# Reshaping a nanobody against a Brevibacterium glyoxalase-family protein

The target was a glyoxalase/fosfomycin resistance/dioxygenase domain-containing protein from Brevibacterium casei: MPVSPHVFISGGQCAAAFERYRDILGGDLTIALAKDAPPEARMPGAPEDSVMHAELDLGDSRIMGADDPTGTGDAMTGVALFYAAPDPEVAKRIFDVLAEGGEVQMPFAPTFWSAGFGACIDQFGVPWMIDTTQEPAPQ

The starting binder was a nanobody of 115 residues: QVQLVESGGGLVQAGGSLRLSCAASGFTIRNPVMYWYRQAPGKEREWVAAIVELFGLTEYADSVKGRFTISRDNAKNTVYLQMNSLKPEDTAVYYCYVYYDEEYWGQGTQVTVSA

Predicted starting complex, target first:
């Protein structure tokens, strides 16, 4: 298995985040809750419905995550999850849905290197870069 | 409404310098890719430089590399083009450009480089 990103989601929102990612990107979602683990495997004080492990399998890649065990809520900085869709209309729809309730960092637009590219932080604090694999139109 | 206003053009002798400014207003997203284009008489508009603030990336057309520098002041929402070692071939109307929700062009500023 190649390198896979793992994110910690604040506020008990990991299940909601990964269900949303599955709805947007497709794939196979697996969630393991604290209450379904042996008692000796649980973090002390963890809520029963906290996510100990989430995995969205996209085929050639996957995203993993868990509810933030520290409770600090520290921002994710200097990283982003990168996803490229085959055409700019599909990529724009994915971008717009991920950005709902979040913050647009760079508006989705054609650029000198991409037929469509944008950057956002989603409502769960996860940074995304959405690209297009289709080449920019010649001009 | 998005507006781009260029300034700083003028007449300069070959070998001289100018600094163009593009004041941007009317958008709330802080990091669109910003561009300079130019159009010489009788020619098609051509790309000159781009700045991608989010990545700290700048790119230039081959004809201006090493002579021109694009920069941005986010506090003023202003993009600059420092043009050094100017040549008569740099004579053109210079346009600021952004794609935000659609394409936006400034009105242009004339740069004339005399021999």
């Amino acid at each position: 298995m190649p390198v896979s990103p793992h994110v910690f989601i604040s506020g008990g929102q990991c299940a909601a985040a990964f269900e949303r990612y599955r709805d947007i990107l497709g794939g196979d979602l697996t969630i393991a809750l604290a209450k379904d683990a042996p008692p000796e495997a649980r973090m002390p004080g963890a809520p029963e419905d906290s996510v100990m492990h989430a995995e969205l399998d996209l085929g050639d890649s996957r995203i993993m995550g868990a509810d933030d065990p520290t409770g600090t809520g520290d921002a994710m900085t200097g990283v982003a999850l990168f996803y490229a869709a085959p055409d700019p209309e599909v990529a724009k729809r994915i971008f717009d849905v991920l950005a709902e309730g979040g913050e647009v960092q760079m508006p989705f637009a054609p650029t000198f290197w991409s037929a469509g590219f944008g950057a956002c932080i989603d409502q769960f604090g996860v940074p995304w870069m959405i690209d297009t694999t289709q080449e920019p139109a010649p001009q | 409404q998005v507006q781009l206003v260029e300034s700083g053009g003028g007449l300069v002798q070959a070998g001289g310098s100018l600094r163009l400014s593009c004041a941007a207003s009317g958008f709330t997203i802080r990091n669109p890719v910003m561009y300079w284009y130019r159009q010489a008489p009788g020619k098609e508009r051509e790309w000159v430089a781009a700045i991608v603030e989010l990545f700290g990336l700048t790119e230039y057309a081959d004809s201006v590399k090493g002579r021109f520098t694009i920069s941005r002041d986010n506090a003023k929402n202003t993009v600059y083009l420092q043009m050094n070692s100017l040549k008569p071939e740099d004579t053109a109307v210079y346009y600021c450009y952004v794609y935000y929700d659609e394409e936006y062009w400034g009105q242009g500023t004339q740069v004339t480089v005399s021999a």

The site combined target strand residues, including Val104, Gln105, Met106 and Met129, with a loop carrying Pro107, Ala109, Pro110, Phe112, Trp113 and Phe117. It was a largely nonpolar surface of prolines, methionines and aromatic rings, with backbone groups available for hydrogen bonds.

All three of the nanobody's binding loops reached it. CDR1 lay along the stretch from target Val104 to Trp113, CDR2 met the aromatics and methionines, and CDR3 rested against the prolines. Residues are numbered sequentially along each chain, not by an antibody scheme.

Every structure and outcome here was predicted by computer, and none was measured. A script chose the mutations, and each candidate was compared with its parent, the best design up to that point.

## 1. Val33Thr

Val33Thr in CDR1 was predicted to be harmful. The parent's valine packed against target Trp113, whereas the candidate could not be placed on the target with confidence. Threonine has nearly the shape of valine but swaps a methyl for a hydroxyl, so the likely problem was a polar group pressed against a nonpolar ring. Valine stayed.

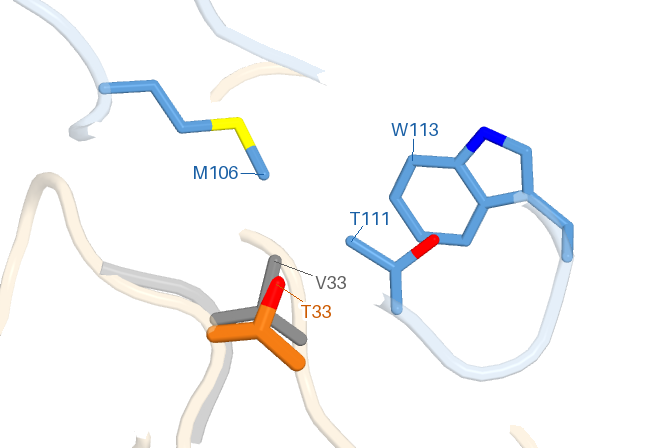
Binder Val33Thr, with the old side chain in gray, the new one in orange, and target Met106, Thr111 and Trp113 in blue. Here and below, any dashes link polar atoms that lie close in one sampled model; the discussion ignores those that don't recur across predictions.

## 2. Tyr100Val

With Tyr100Val in CDR3, computed binding went up, and this candidate became the parent. Tyrosine had rested on target Pro107, while valine made no consistent contact with the target. The contacts do not explain the gain, although a smaller side chain may have let neighboring residues settle more comfortably.

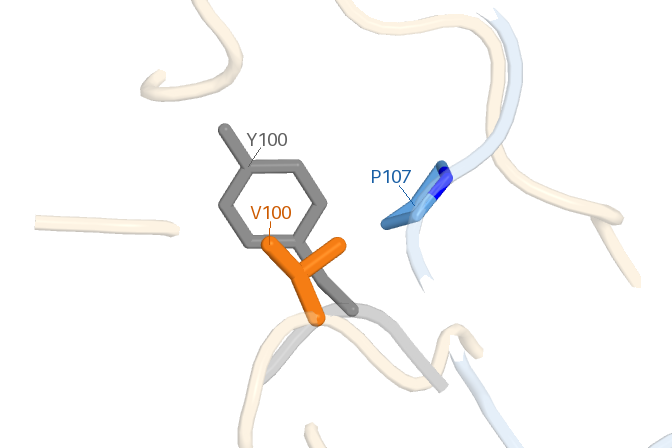
Binder Tyr100Val beside target Pro107.

## 3. Leu54Arg

Leu54Arg in CDR2 scored far below the parent. Leucine had packed on target Met106, and with arginine the prediction found no reliable binding arrangement. Burying a charge is costly without an opposite charge nearby, which probably made arginine a poor partner for this methionine. The mutation was dropped.

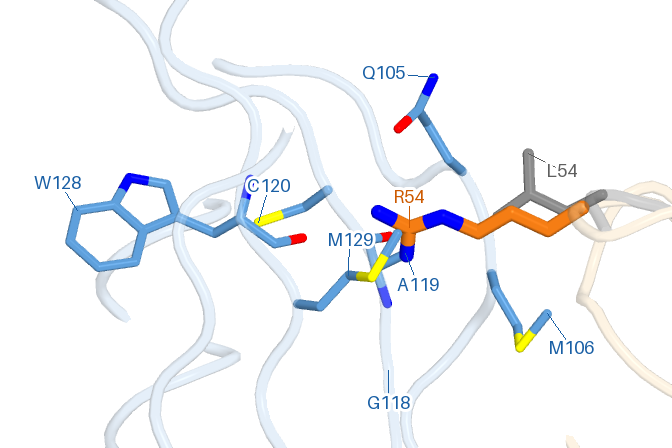
Binder Leu54Arg, laid onto the parent's pose, among target residues including Gln105, Met106, Ala119 and Met129.

## 4. Tyr35Trp

Tyr35Trp in CDR1 was predicted to be harmless, but brought no gain and was not kept. Tyrosine packed on target Phe112 and hydrogen-bonded to its backbone. Tryptophan lost that bond while packing on both Phe112 and Thr111.

Elsewhere, binder Arg30 gained a salt bridge to target Glu103, and binder Val52 and Leu57 reached target Met106 and Trp113, respectively. Binder Val33 lost contact with Trp113, as did binder Phe55 with Met106. These gains and losses may have cancelled out.

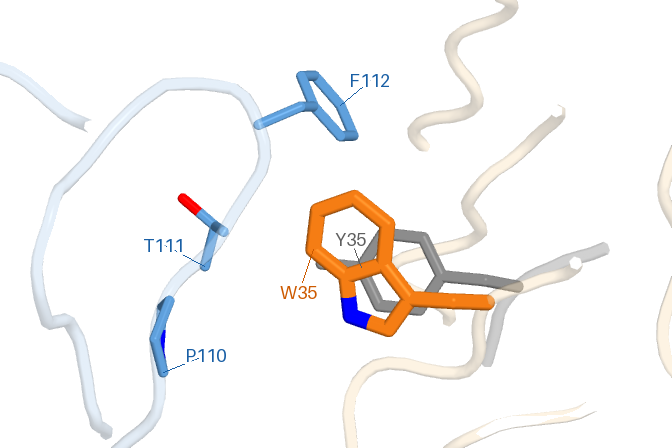
Binder Tyr35Trp with target Pro110, Thr111 and Phe112.

## 5. Tyr99Trp

Computed binding went down sharply with Tyr99Trp in CDR3, so tyrosine remained. Its ring had lain against target Ala109 and Pro110, and the candidate yielded no convincing complex. Aromatic rings often pair well with proline, but the wider tryptophan may not have fitted this part of the loop.

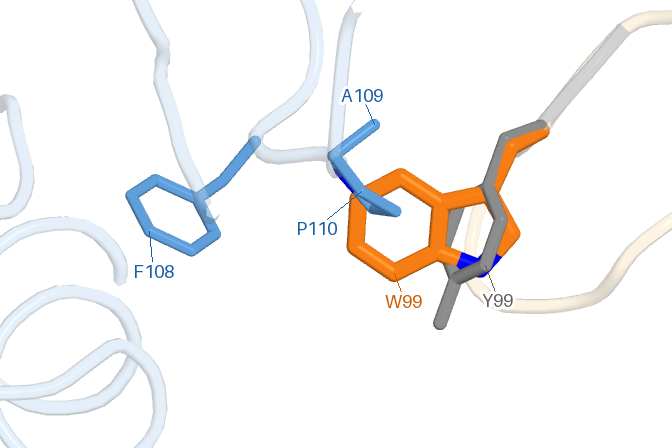
Binder Tyr99Trp, overlaid on the parent's pose, with target Phe108, Ala109 and Pro110.

## 6. Asn31Ser, Pro32Tyr and Phe55Thr

The candidate combining Asn31Ser and Pro32Tyr in CDR1 with Phe55Thr in CDR2 was predicted to bind far worse and was discarded. In the parent, Asn31 made a backbone-to-backbone hydrogen bond with target Gln105, Pro32 touched target Pro107, and Phe55 packed among target Met106, Trp113, Phe117 and Met129.

The candidate's placement was uncertain. Removing a large ring from that hydrophobic cluster is a plausible cause, but the three effects could not be separated.

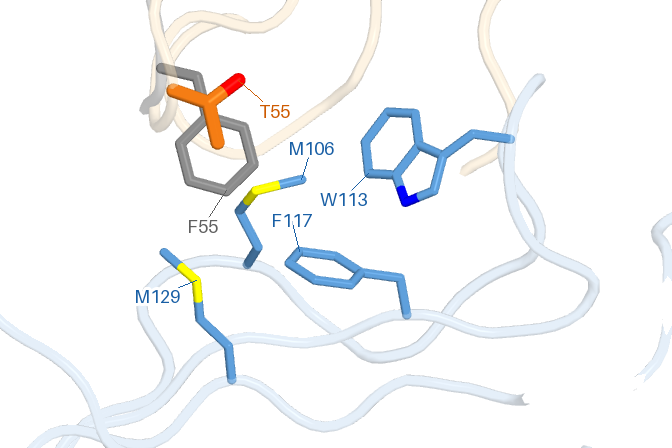
Binder Phe55Thr with target Met106, Trp113, Phe117 and Met129.

## 7. Arg30Ile, Val52Met and Tyr99Glu

Together, Arg30Ile in CDR1, Val52Met in CDR2 and Tyr99Glu in CDR3 scored far below the parent, and none was kept. Arg30 had packed on target Pro107, Val52 on target Phe112 and Trp113, and Tyr99 on target Ala109 and Pro110. No dependable complex emerged. Methionine may have crowded the aromatic pair, or glutamate may have been too polar to replace a ring.

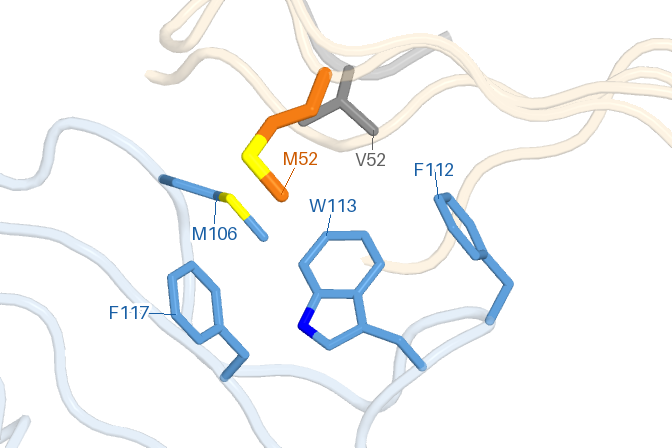
Binder Val52Met with target Met106, Phe112, Trp113 and Phe117.

## 8. Val33Ile

Val33Ile in CDR1 was predicted to be very harmful. In this parent, valine sat against target Met106 and Trp113, and adding a single carbon left the binding mode unresolved. Taken with the threonine result, this suggested a snug space sensitive to both size and polarity. Valine stayed again.

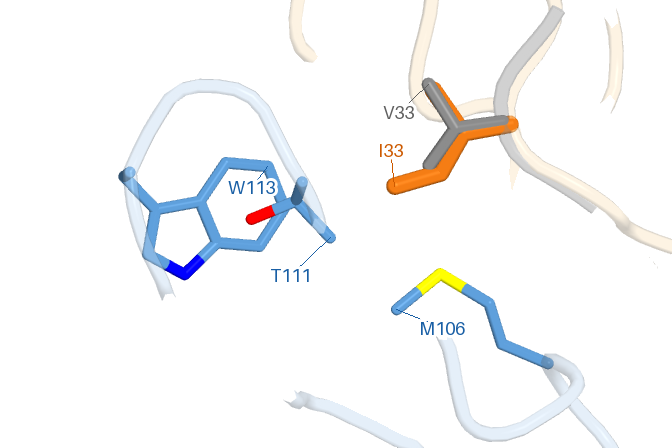
Binder Val33Ile with target Met106, Thr111 and Trp113.

## 9. Pro32Leu

Pro32Leu in CDR1 left computed binding about the same and was not adopted. Leucine packed on target Pro107, as proline had. Binder Asn31 gained packing on target Gln105, while binder Phe55 lost its contact with target Met106. Position 32 apparently did not need proline's rigid ring.

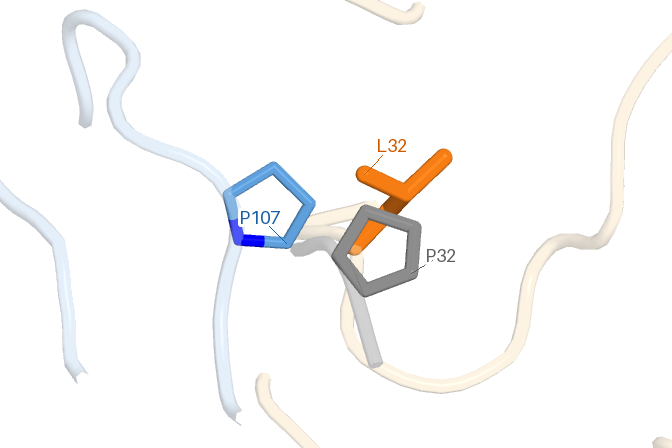
Binder Pro32Leu beside target Pro107.

## 10. Arg30Lys, Asn31Arg and Pro32Tyr

The candidate carrying Arg30Lys, Asn31Arg and Pro32Tyr, all in CDR1, was predicted to bind better and became the parent. Arg30 had touched target Pro107, whereas Lys30 had no lasting contact. Arg31 exchanged asparagine's bond to target Gln105 for one to the backbone of target Val104, and it also packed on Pro107. Tyr32 kept the contact that proline had made with Pro107.

Further along, binder Val33 gained target Phe112, and target Met106 now met binder Val52 instead of Phe55. No single mutation could be credited with the improvement.

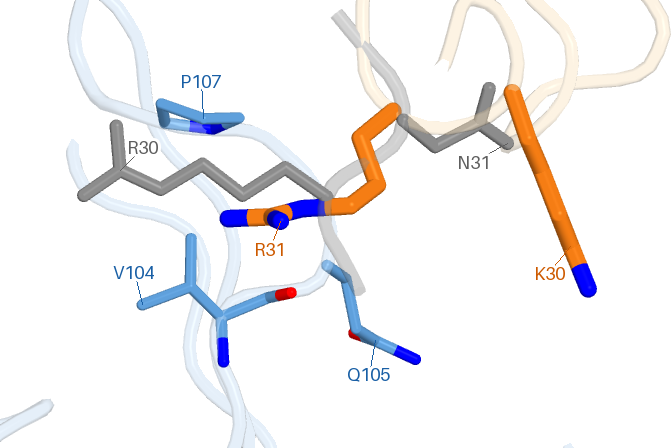
Binder Asn31Arg and Arg30Lys with target Val104, Gln105 and Pro107.

## 11. Tyr35His

Tyr35His in CDR1 sent computed binding steeply down and was dropped. Histidine still packed on target Phe112 but lacked tyrosine's hydrogen bond to its backbone. Tryptophan had lost the same bond harmlessly in an earlier parent, so the bond alone was unlikely to be the explanation. Perhaps a large ring could compensate through extra packing, while the smaller, more polar histidine could not.

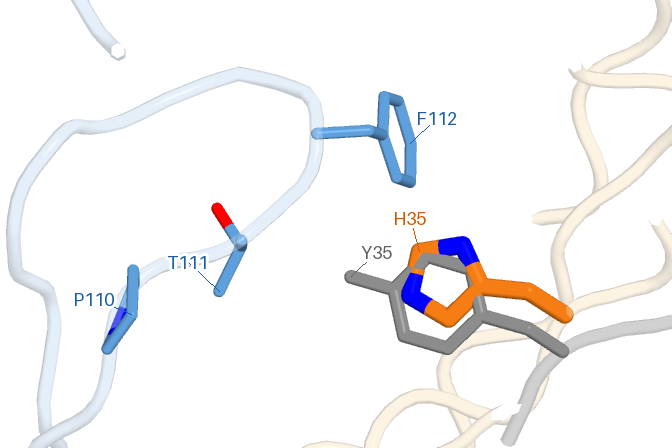
Binder Tyr35His with target Pro110, Thr111 and Phe112.

## 12. Arg31Asn

Arg31Asn, which restored the original CDR1 residue, scored about level with the parent. Arginine's bond to the backbone of target Val104 and its packing on target Pro107 gave way to a bond with the backbone of target Gln105. Either arrangement seemed adequate, implying that the gain in candidate 10 did not depend on arginine. The parent retained Arg31.

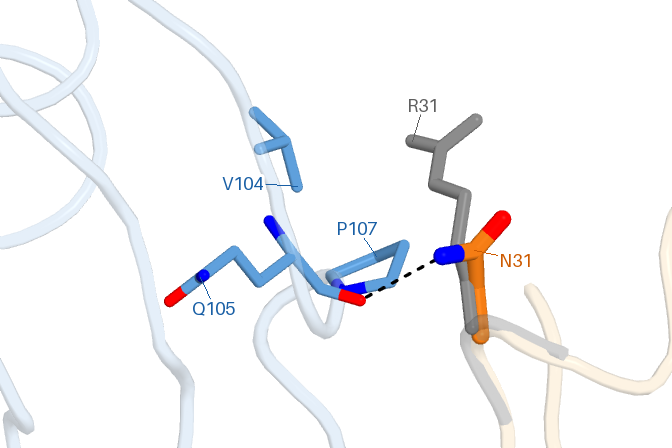
Binder Arg31Asn with target Val104, Gln105 and Pro107.

## 13. Tyr35Phe, Val52Gln and Leu57Ile

Combining Tyr35Phe in CDR1 with Val52Gln and Leu57Ile in CDR2 was predicted to be very harmful, and the parent stood. All three original residues met target Phe112: Tyr35 through packing and a backbone hydrogen bond, Val52 while also touching target Met106 and Trp113, and Leu57 only glancingly.

The candidate had no trustworthy placement. Losing the tyrosine hydroxyl or putting a polar amide among hydrophobic groups could each have contributed.

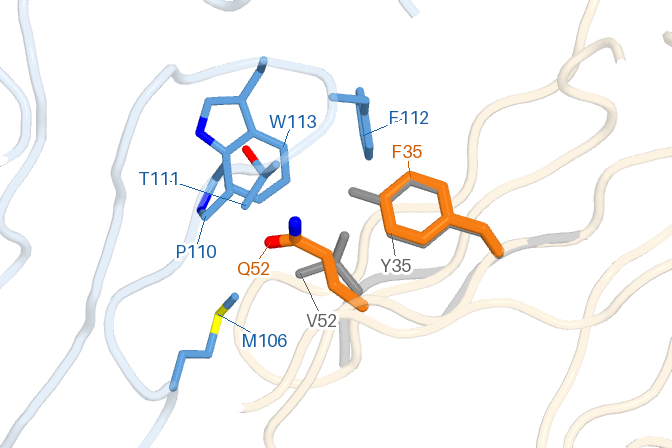
Binder Tyr35Phe and Val52Gln, laid onto the parent's pose, with target Met106, Pro110, Thr111, Phe112 and Trp113.

## 14. Val52Ala

With Val52Ala in CDR2, the nanobody was predicted to bind far worse. Valine had bridged target Met106, Phe112 and Trp113, but alanine reached only Trp113. Binder Leu57 also picked up Trp113, evidently without making up the difference. The shorter side chain probably left a gap in the hydrophobic packing, and valine was retained.

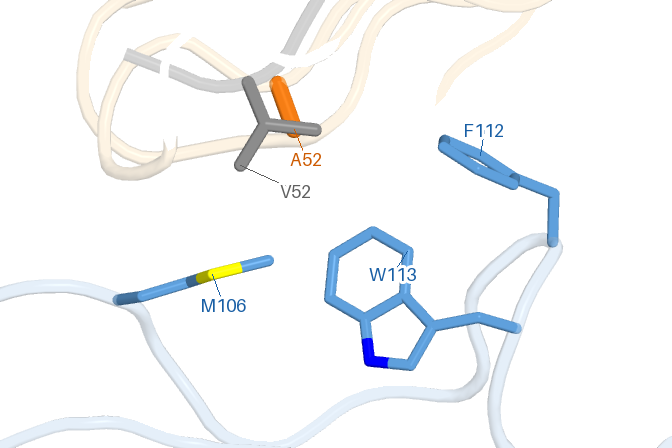
Binder Val52Ala with target Met106, Phe112 and Trp113.

## 15. Tyr32Arg, Phe55Leu and Glu59Lys

Tyr32Arg in CDR1, joined by Phe55Leu and Glu59Lys in CDR2, scored far below the parent and was not carried forward. Tyr32 had packed on target Pro107, Phe55 on target Trp113, Phe117 and Met129, and Glu59 on target Phe112. The new complex was too uncertain to read contacts from. The set removed two aromatic rings and brought positive charges to a nonpolar surface, and either change might have mattered.

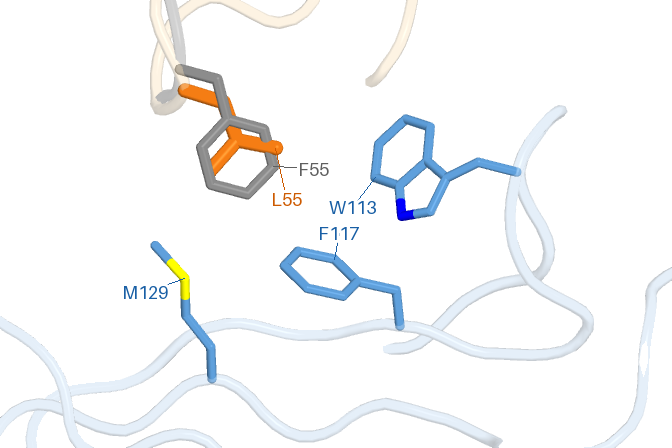
Binder Phe55Leu with target Trp113, Phe117 and Met129.

## 16. Val52Leu

Computed binding fell a long way with Val52Leu in CDR2, so valine stayed. It had nestled against target Met106, Phe112 and Trp113, whereas the leucine candidate found no clear way to dock. Leucine is also hydrophobic, but it is longer and branches farther from the backbone. Since alanine had fared badly too, this position seemed to need a particular size and shape.

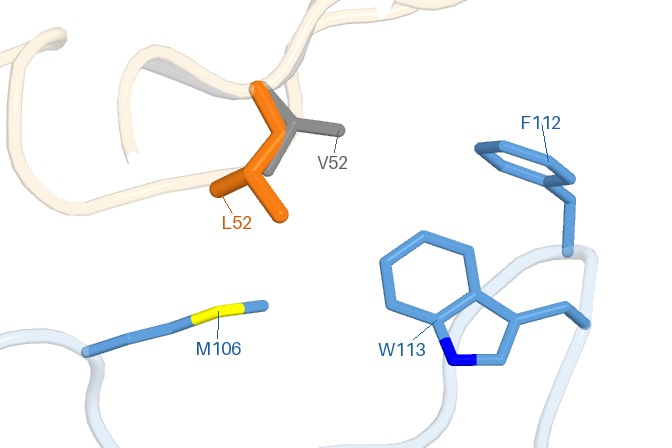
Binder Val52Leu with target Met106, Phe112 and Trp113.

## 17. Leu54Phe

Leu54Phe in CDR2 was predicted to be helpful and was carried forward. Phenylalanine preserved leucine's contacts with target Gln105 and Met106 and extended them to target Ala119 and Met129. Its broad, flat ring probably covered more of the nonpolar surface on these strands. The contrast with arginine suggested that added bulk here also had to be hydrophobic.

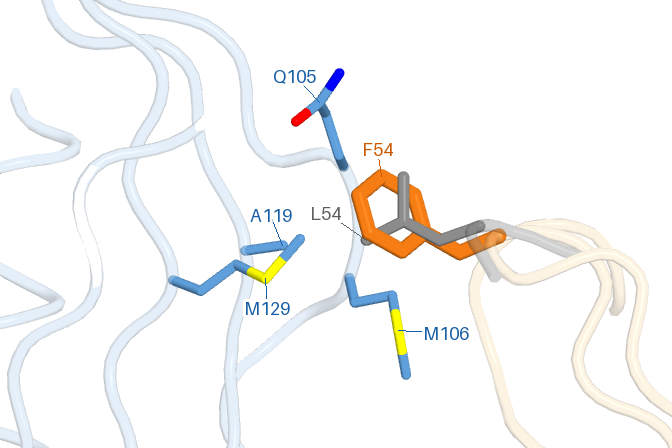
Binder Leu54Phe with target Gln105, Met106, Ala119 and Met129.

## 18. Tyr32Asn

Tyr32Asn in CDR1 made little difference to computed binding, and the parent was kept. Tyrosine had packed on target Pro107, which asparagine only grazed. As with the earlier leucine substitution, the result suggested that the interface depended little on this particular side chain.

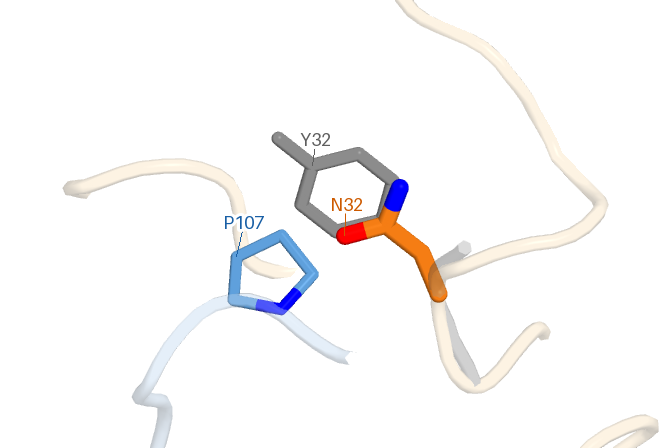
Binder Tyr32Asn beside target Pro107.

## The final design and what the target favors

Candidate 17 was the best design overall, carrying Arg30Lys, Asn31Arg, Pro32Tyr, Leu54Phe and Tyr100Val. It was predicted to bind far better than the starting nanobody, with moderate confidence in the modelled interface.

Its sequence was: QVQLVESGGGLVQAGGSLRLSCAASGFTIKRYVMYWYRQAPGKEREWVAAIVEFFGLTEYADSVKGRFTISRDNAKNTVYLQMNSLKPEDTAVYYCYVYVDEEYWGQGTQVTVSA

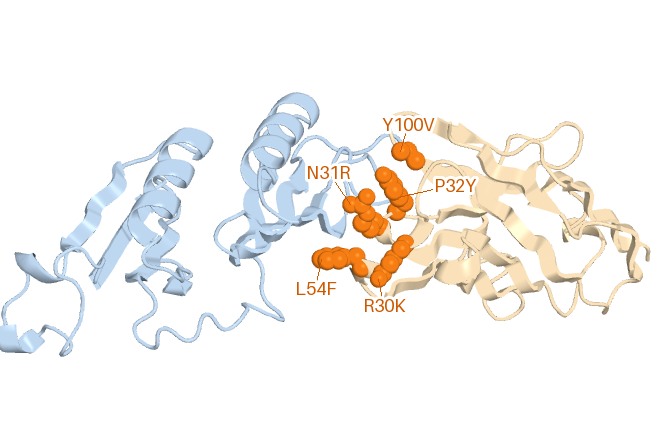
The whole final complex, with the target in pale blue, the binder in pale orange and the side chains that differ from the start as orange spheres.

The predictions favored closely fitted hydrophobic packing around target Met106, Phe112, Trp113 and Met129. On the binder, that meant valine at both 33 and 52, where every replacement tried scored lower, and phenylalanine at 54 to reach across the strands. Binder Phe55 also looked worth preserving, although it was only changed alongside other residues.

Along the target loop, the predictions favored a large aromatic at binder position 35, either tyrosine or tryptophan, and tyrosine at 99 against target Ala109 and Pro110. Binder positions 31 and 32 were more forgiving: arginine and asparagine at 31 each bonded to the target backbone, and 32 accepted quite different side chains. At binder position 100, valine scored above tyrosine despite making no steady contact.

The binder changes to avoid, by these predictions, were polarity or extra bulk at 33, a shorter or longer side chain at 52, a charged arginine at 54, histidine at 35 and tryptophan at 99.